Side-chain changes in a nanobody against trigger factor

The target is the FKBP-type PPIase domain of trigger factor from Francisella tularensis subsp. novicida.

Target sequence: DDKVTIDFVGKKDGEAFEGGTANDTDVIIGSGQMIPGFEDGIIGMKKGEQKTITVTFPQDYQNKDLAGAETTFDITVKKIQQAELP

Starting nanobody, numbered sequentially along the chain: QVQLVESGGGLVQAGGSLRLSCAVSGRTSSIKTLGWFRQAPGKEREFVATINSVGNTTLYADSVKGRFTISRDTAKNMVFLQMNSLKIEDTALYYCAVSRRFIFSPSDFRGSADYWGQGTQVTVSS

Predicted starting complex, target first:
């Protein structure tokens, strides 16, 4: 349940797609806030690390241009916060 | 657990402007995306605009790009829709909605919305 702050650029067929780019986005690991496979791809990354992950959108995704599409996300980890109560 | 209350609707002449507000209360800490939808009589509810929880990523329906602006006040848990250059076709019941999920495209939001407001009517006259 760690909280990871990331920047990312999502690409389909080598081109960034609208809605696939975000900065300073907080992701709570295990929350299901991102599409399936996205959170798994960032597990184990460290602050300052950059990684390209491959994520396939669900076949039943509502956007027809993305449903079932194999995409990549260029991810930069900006901050990692442990899920620990103060 | 989350409540949404829209306001700011009304009757306006074509070419005019309105600003809609949505007050979000309750358990708001898990909200990732907020947005506006609208529904005209006899039509399906359609996407208008979304904004992420931090306020730095927005998406708009093609029919409103350049005329509508979504924004938010995170300290007050408010989201706004500034509607300029209104057209008769913009007449609809406007709904605020929120999701726990990041929205990668406008159409995701309809299927991912966790809470909906009751709506505020916007009527554009000629």
């Amino acid at each position: 349940d760690d909280k990871v702050t990331i920047d990312f650029v999502g690409k389909k067929d080598g081109e960034a797609f609208e809605g696939g780019t975000a900065n300073d986005t907080d992701v709570i690991i295990g929350s299901g806030q991102m599409i399936p496979g996205f959170e798994d791809g960032i597990i184990g990354m460290k602050k300052g690390e950059q990684k390209t992950i491959t994520v396939t959108f669900p076949q039943d995704y509502q956007n027809k241009d993305l449903a079932g599409a194999e995409t990549t996300f260029d991810i930069t980890v900006k901050k990692i916060q442990q899920a620990e109560l103060p | 657990q989350v409540q949404l209350v829209e306001s700011g609707g009304g009757l306006v002449q074509a070419g005019g402007s309105l600003r809609l507000s949505c007050a979000v209360s309750g358990r708001t800490s898990s909200i990732k995306t907020l947005g506006w939808f609208r529904q005209a009589p006899g039509k399906e509810r359609e996407f208008v605009a979304t904004i992420n929880s931090v306020g730095n990523t927005t998406l708009y329906a093609d029919s409103v790009k350049g005329r509508f602006t979504i924004s938010r006040d995170t300290a007050k848990n408010m989201v706004f829709l500034q509607m300029n250059s209104l057209k008769i076709e913009d007449t609809a019941l406007y709904y605020c909605a929120v999701s726990r999920r990041f929205i990668f495209s406008p159409s995701d939001f309809r299927g991912s919305a966790d809470y909906w407001g009751q709506g505020t009517q916007v009527t554009v006259s000629s």

Every structure and outcome here is a computed prediction, with no binding measurements behind it.

The first candidate is R101Y+F104L, both in CDR3, and its engagement with the target likely fades sharply. In the parent, R101 only grazes target residues G32 to I35, while F104 nestles among the target's F8, M34, I35, F38, F57 and F73. The variant can't be placed reliably on the target. Losing a ring from that hydrophobic pocket is a plausible cause, but the two changes can't be separated.

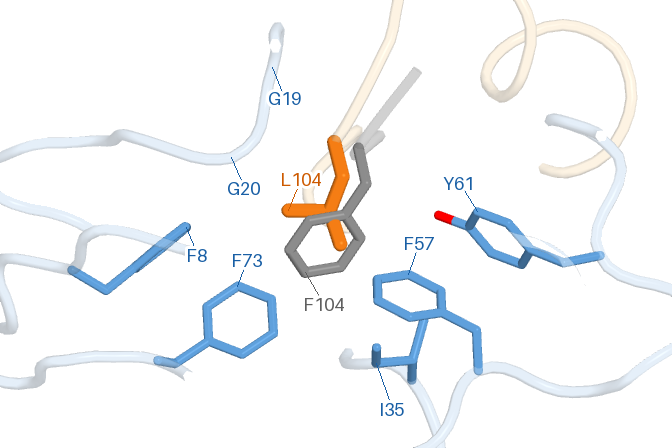
F104L near target F8, I35, F57, Y61 and F73, with the old side chain gray, the new one orange and target residues blue. Dashes in these pictures mark polar contacts in a single prediction; the text counts only contacts that most of the models share.

With F102V+F104H, the predicted grip is far looser than before. The parent's F102, also in CDR3, lies against target F8, A22, T25 and M34 and makes a backbone-to-backbone hydrogen bond with Q33. Valine is much smaller, and histidine brings polarity to the pocket around 104. Either could be costly, and together they leave no trustworthy binding arrangement.

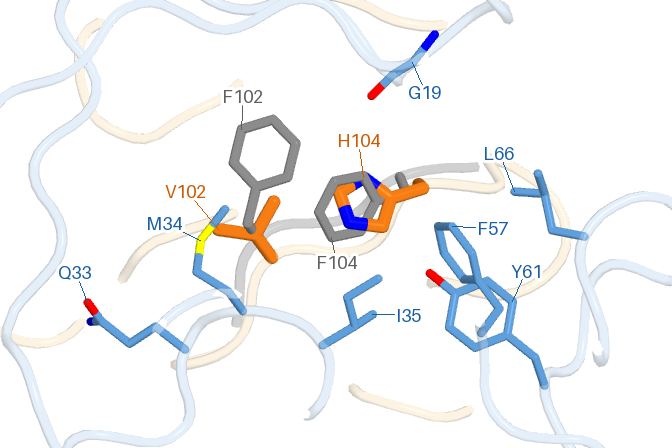
F102V+F104H laid onto the earlier design's pose, near target Q33, M34, I35 and F57.

Here's the takeaway for F102Y: predicted binding holds about steady. Tyrosine keeps the contacts with target F8, T25 and M34 and the backbone bond to Q33. The A22 contact goes, while the nanobody's K32 comes to rest against Q33. The site seems to accommodate an added hydroxyl without rewarding it, so the parent stays.

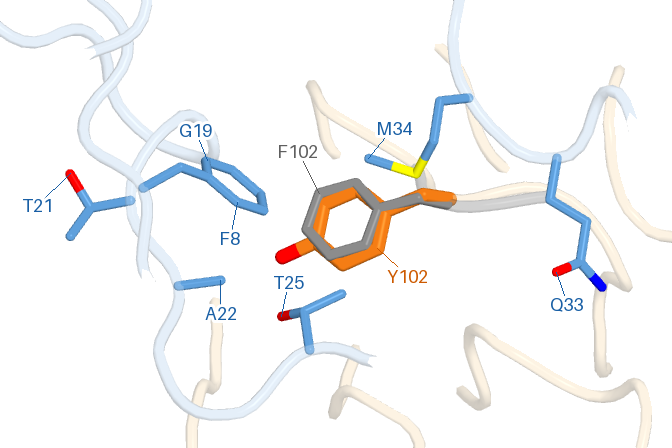
F102Y with target F8, A22, T25, Q33 and M34.

K32L, in CDR1, gives a variant whose engagement likely intensifies. Lysine donates a hydrogen bond to the backbone of target D26, and leucine gives that up to lean against target Q33. An exposed hydrogen bond competes with water, so a compact nonpolar side chain covering part of the glutamine may be worth more. This becomes the parent.

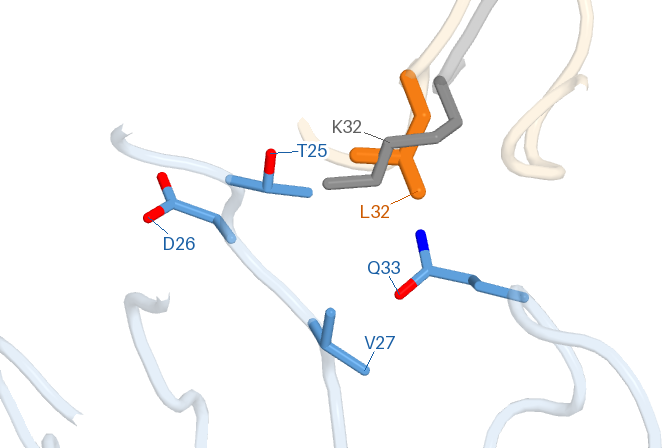
K32L beside target T25, D26 and Q33.

For R100Y+S105Y, both in CDR3, the modelled grip is looser than the parent's. Position 100 loses its backbone hydrogen bond to target Q33, which the tyrosine merely brushes. At 105, serine's hydrogen bond to target N63 goes, and the ring rests against N63 and L66. The added bulk apparently doesn't repay the lost bonds, though neither change can be singled out.

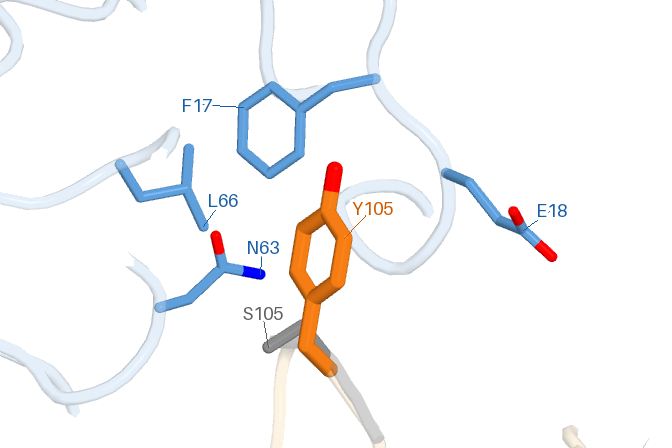
S105Y near target F17, E18, N63 and L66.

With F102K, binding is predicted to deteriorate badly. The phenylalanine sits against target F8, A22 and M34, whereas the lysine variant finds no dependable position on the target. A flexible, charged side chain is probably a poor substitute for a flat ring on this nonpolar patch.

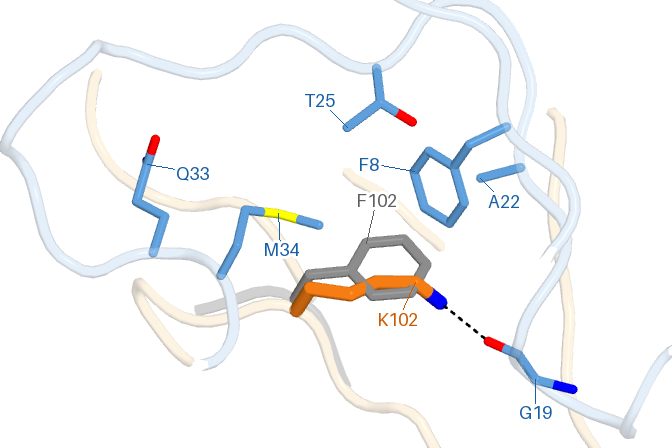
F102K with target F8, A22, Q33 and M34.

Next is V54S+S107E, in CDR2 and CDR3 respectively, and engagement likely strengthens. V54 only skims target N23 and D24, but serine sits against D24 and hydrogen bonds to its backbone. Likewise, S107 hardly reaches target Q62 and N63, while glutamate contacts both and hydrogen bonds to N63.

The neighbors adjust too. The nanobody's N56 settles against target N23 and its T57 bonds to the backbone of T21, while its S105 and D108 lose hydrogen bonds to N63. Both new side chains seem suited to their polar surroundings, but the credit belongs to the pair, and both are carried forward.

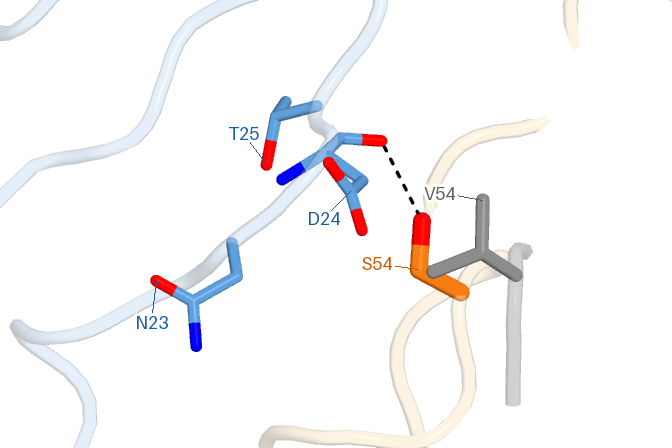
V54S beside target N23, D24 and T25.

The L59G+S105D variant's grip is expected to be looser than before. In CDR2, L59 covers target E18 and G19, and glycine leaves no lasting contact there. D105 gains a hydrogen bond to target N63, but the nanobody's E107 loses its own bond to N63 and its contact with Q62. The lost leucine surface could explain the drop, as could placing two carboxylates close together.

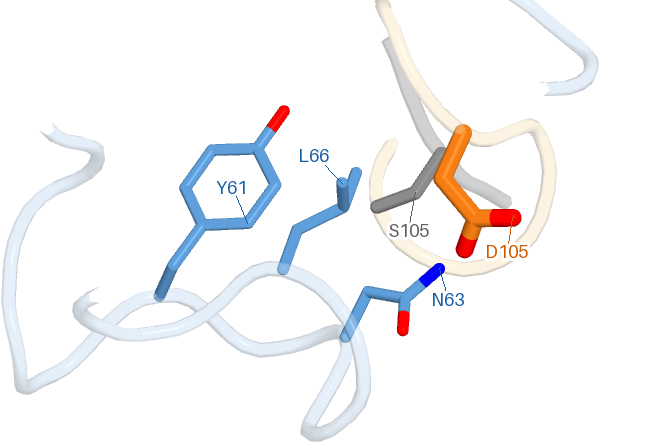
S105D near target Y61, N63 and L66.

The takeaway for F102L is that predicted binding deteriorates severely. Leucine keeps target F8, M34 and the Q33 backbone bond, and trades A22 for F38. The nanobody's F104 shifts from target M34 to F38, and its T57 loses the bond to T21. New hydrogen bonds from S105 and G111 to target N63 and Q62 don't rescue it. Since tyrosine is tolerated here, the ring's size and flatness seem to matter beyond simple hydrophobicity.

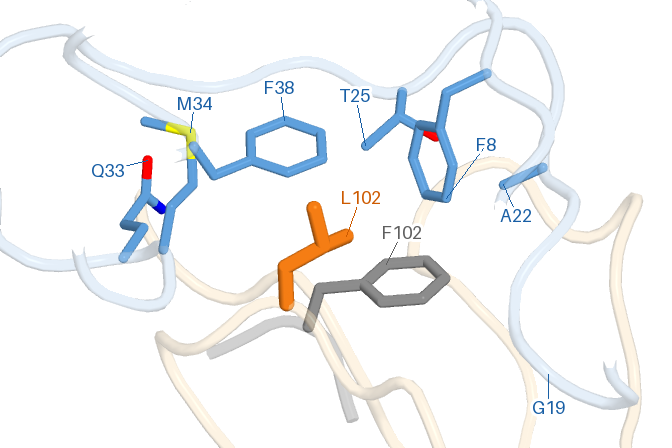
F102L with target F8, A22, M34 and F38.

With F104Y, engagement likely weakens. In this parent, the phenylalanine touches target F8, F17, M34, I35, F57 and F73. Tyrosine hydrogen bonds to the I35 backbone and picks up Y61, but loses F8, F17 and M34. Making room for the hydroxyl probably pulls the ring out of its best fit, at a cost the new bond doesn't cover.

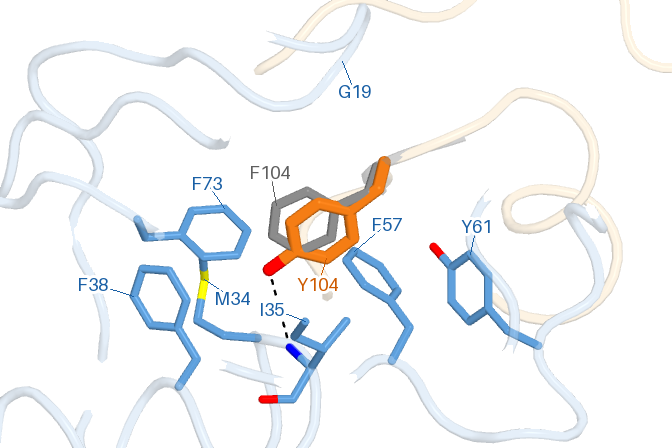
F104Y among target M34, I35, F57, Y61 and F73.

For S105G, the computed grip is essentially no tighter or looser than before. Serine rests against target N63, and glycine is only just within reach. The nanobody's E107 loses its hydrogen bond to N63, while F104 gains contact with target Y61. The serine side chain appears to contribute little in this parent, which is retained.

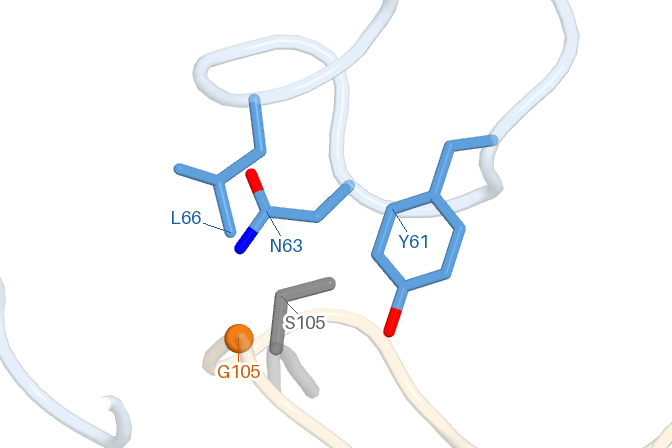
S105G near target Y61, N63 and L66.

Here's how F102H+F104Q comes out: predicted binding deteriorates drastically. Both phenylalanines, which cover the hydrophobic surface around target F8 and M34, give way to polar side chains, and no credible bound structure emerges. Burying polar groups without good partners is the likely problem, though each change's share is unknown.

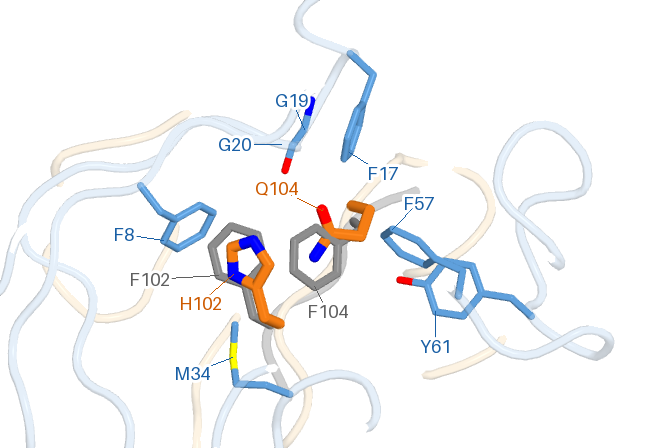
F102H+F104Q near target F8, F17, M34, F57 and Y61.

The T57V variant's engagement likely fades. This CDR2 threonine touches target G19 and hydrogen bonds to the backbone of T21, while valine does neither and contacts A22 instead. The nanobody's S105 and D108 gain bonds to target N63 and Q62, but not enough to compensate. Valine has nearly the same shape as threonine, which points to the hydroxyl as the useful part.

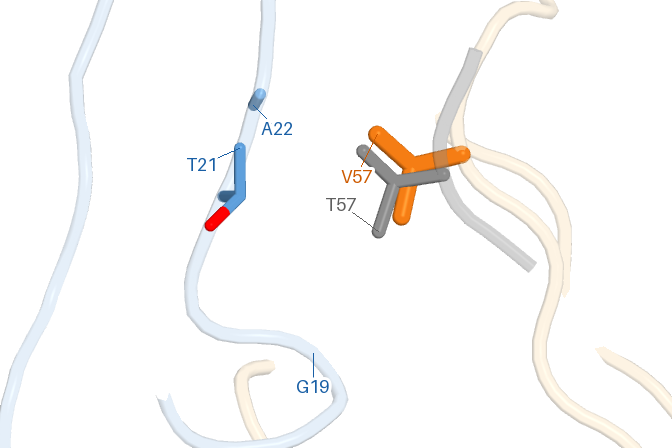
T57V beside target G19, T21 and A22.

With L32G, the predicted grip is much looser. Leucine now lies against target T25 and Q33, and glycine keeps only a faint contact with Q33. The effect spreads: the nanobody's N56 slips off target N23, R101 slips off Q33, and T57 swaps its T21 bond for an A22 contact. Leucine's bulk may help seat the neighboring loops, and glycine may also make CDR1 floppier.

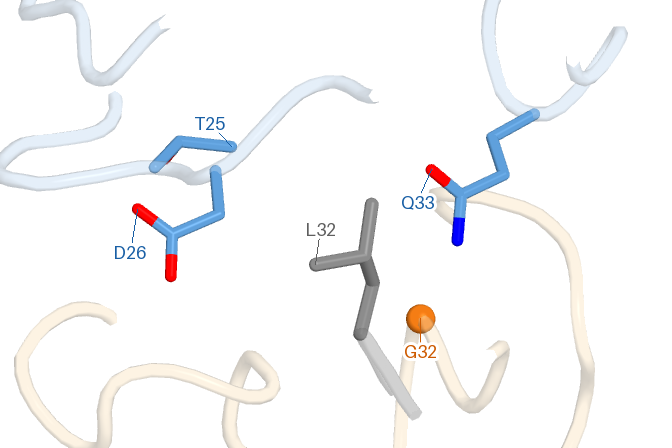
L32G with target T25, D26 and Q33.

For F102E, the prediction is that binding deteriorates steeply. Glutamate still reaches target F8 and M34 and keeps the Q33 backbone bond, but it loses A22, and the nanobody's F104 loses M34. Stripping water from a carboxylate against nonpolar residues is probably expensive. Lysine, leucine and glutamate all fare poorly here, consistent with a need for an aromatic ring.

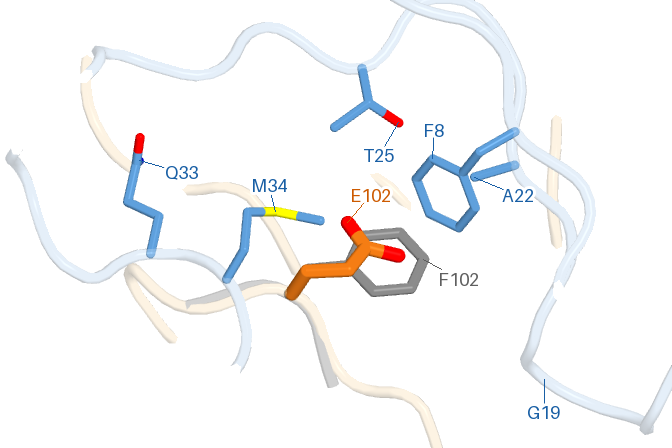
F102E with target F8, A22, Q33 and M34.

E107Y gives a variant whose engagement likely declines. Glutamate lies along target Q62 and N63 and hydrogen bonds to N63, while tyrosine makes only glancing contact with them. The nanobody's S105 regains its bond to N63, without making up the difference. These amides appear to suit a flexible hydrogen-bond acceptor better than a bulky ring.

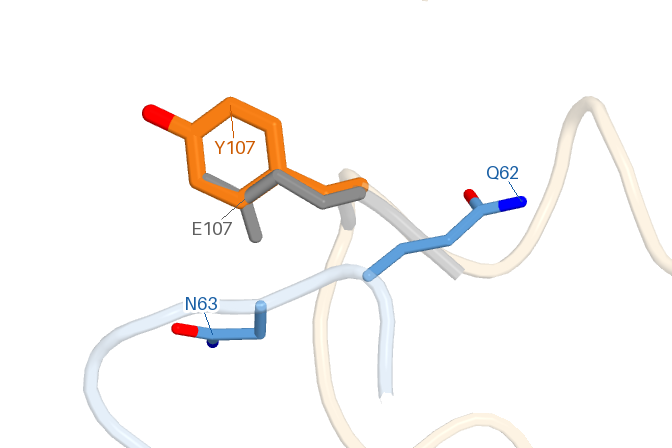
E107Y beside target Q62 and N63.

The F104N variant's modelled grip is far looser than before. Phenylalanine fills the pocket lined by target F8, F17, M34, I35, F57 and F73, and with asparagine the complex has no reliable arrangement. A short, polar side chain presumably leaves that space underfilled and offers little to its walls.

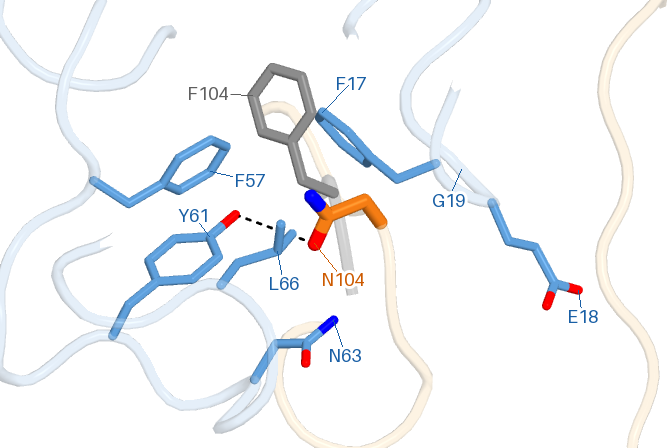
F104N near target F17, F57, Y61 and L66.

Here's the takeaway for A113V: predicted binding improves. Neither alanine nor valine at this CDR3 position makes a persistent contact with the target, so the contacts don't explain the gain. Valine might steady the loop, but that is a guess. The change joins the parent.

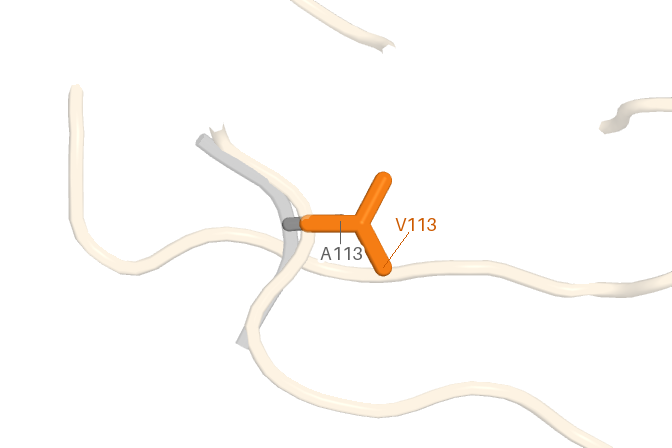
A113V, with no target residue close enough to be drawn.

With F104I, engagement likely falls away sharply. Isoleucine keeps target F17, I35 and F57 but loses F8, G20, M34 and F73. The nanobody's T57 also loses target G19, and its E107 lets go of N63. Although isoleucine is hydrophobic, its shorter, branched shape apparently can't span the pocket as phenylalanine does.

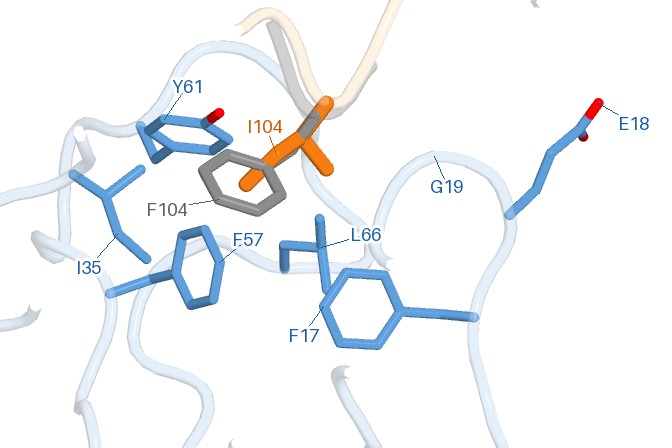
F104I among target F17, I35, F57 and Y61.

The best design overall is K32L+V54S+S107E+A113V. It is predicted to bind far better than the starting nanobody, and its interface is modelled with confidence.

Final sequence: QVQLVESGGGLVQAGGSLRLSCAVSGRTSSILTLGWFRQAPGKEREFVATINSSGNTTLYADSVKGRFTISRDTAKNMVFLQMNSLKIEDTALYYCAVSRRFIFSPEDFRGSVDYWGQGTQVTVSS

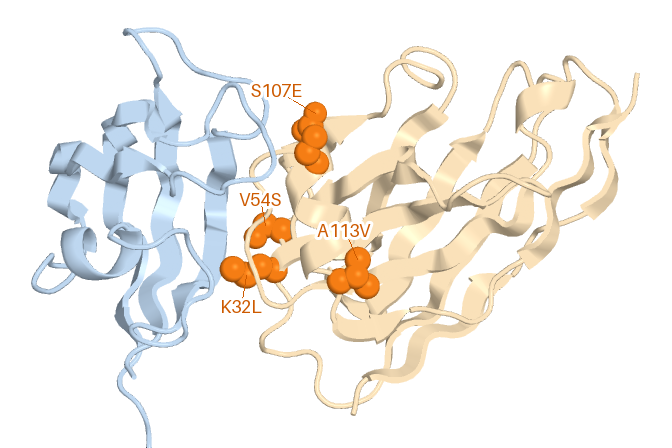
The whole final complex, with the target pale blue, the nanobody pale orange and side chains that differ from the start as orange spheres.

Above all, the predictions favor aromatic rings at nanobody positions 102 and 104. Position 104 does best with phenylalanine, filling the target's pocket of F8, F17, M34, I35, F57 and F73, where even tyrosine costs something. Position 102 takes phenylalanine or tyrosine against target F8 and M34. Aliphatic, charged or small polar replacements are the ones to avoid at this core.

Around it, the predictions favor leucine at 32 against target T25 and Q33, and threonine at 57 bonding to the T21 backbone. Serine at 54, by target D24, and glutamate at 107, by Q62 and N63, are favored as a pair. Valine at 113 helps for reasons the contacts don't show, and 105 tolerates glycine. Glycine at 32, valine at 57 and tyrosine at 107 all weaken predicted binding.

The final model also keeps backbone bonds from the nanobody's S30, R100 and F102 to target Q33, along with N56 on target N23, L59 over E18 and G19, K65 in a salt bridge with E18, and D108 bonded to Y61. These contacts aren't tested individually, but they fit the pattern the predictions favor: well-fitted rings in the hydrophobic center, with compact nonpolar contacts and well-placed hydrogen bonds around the rim.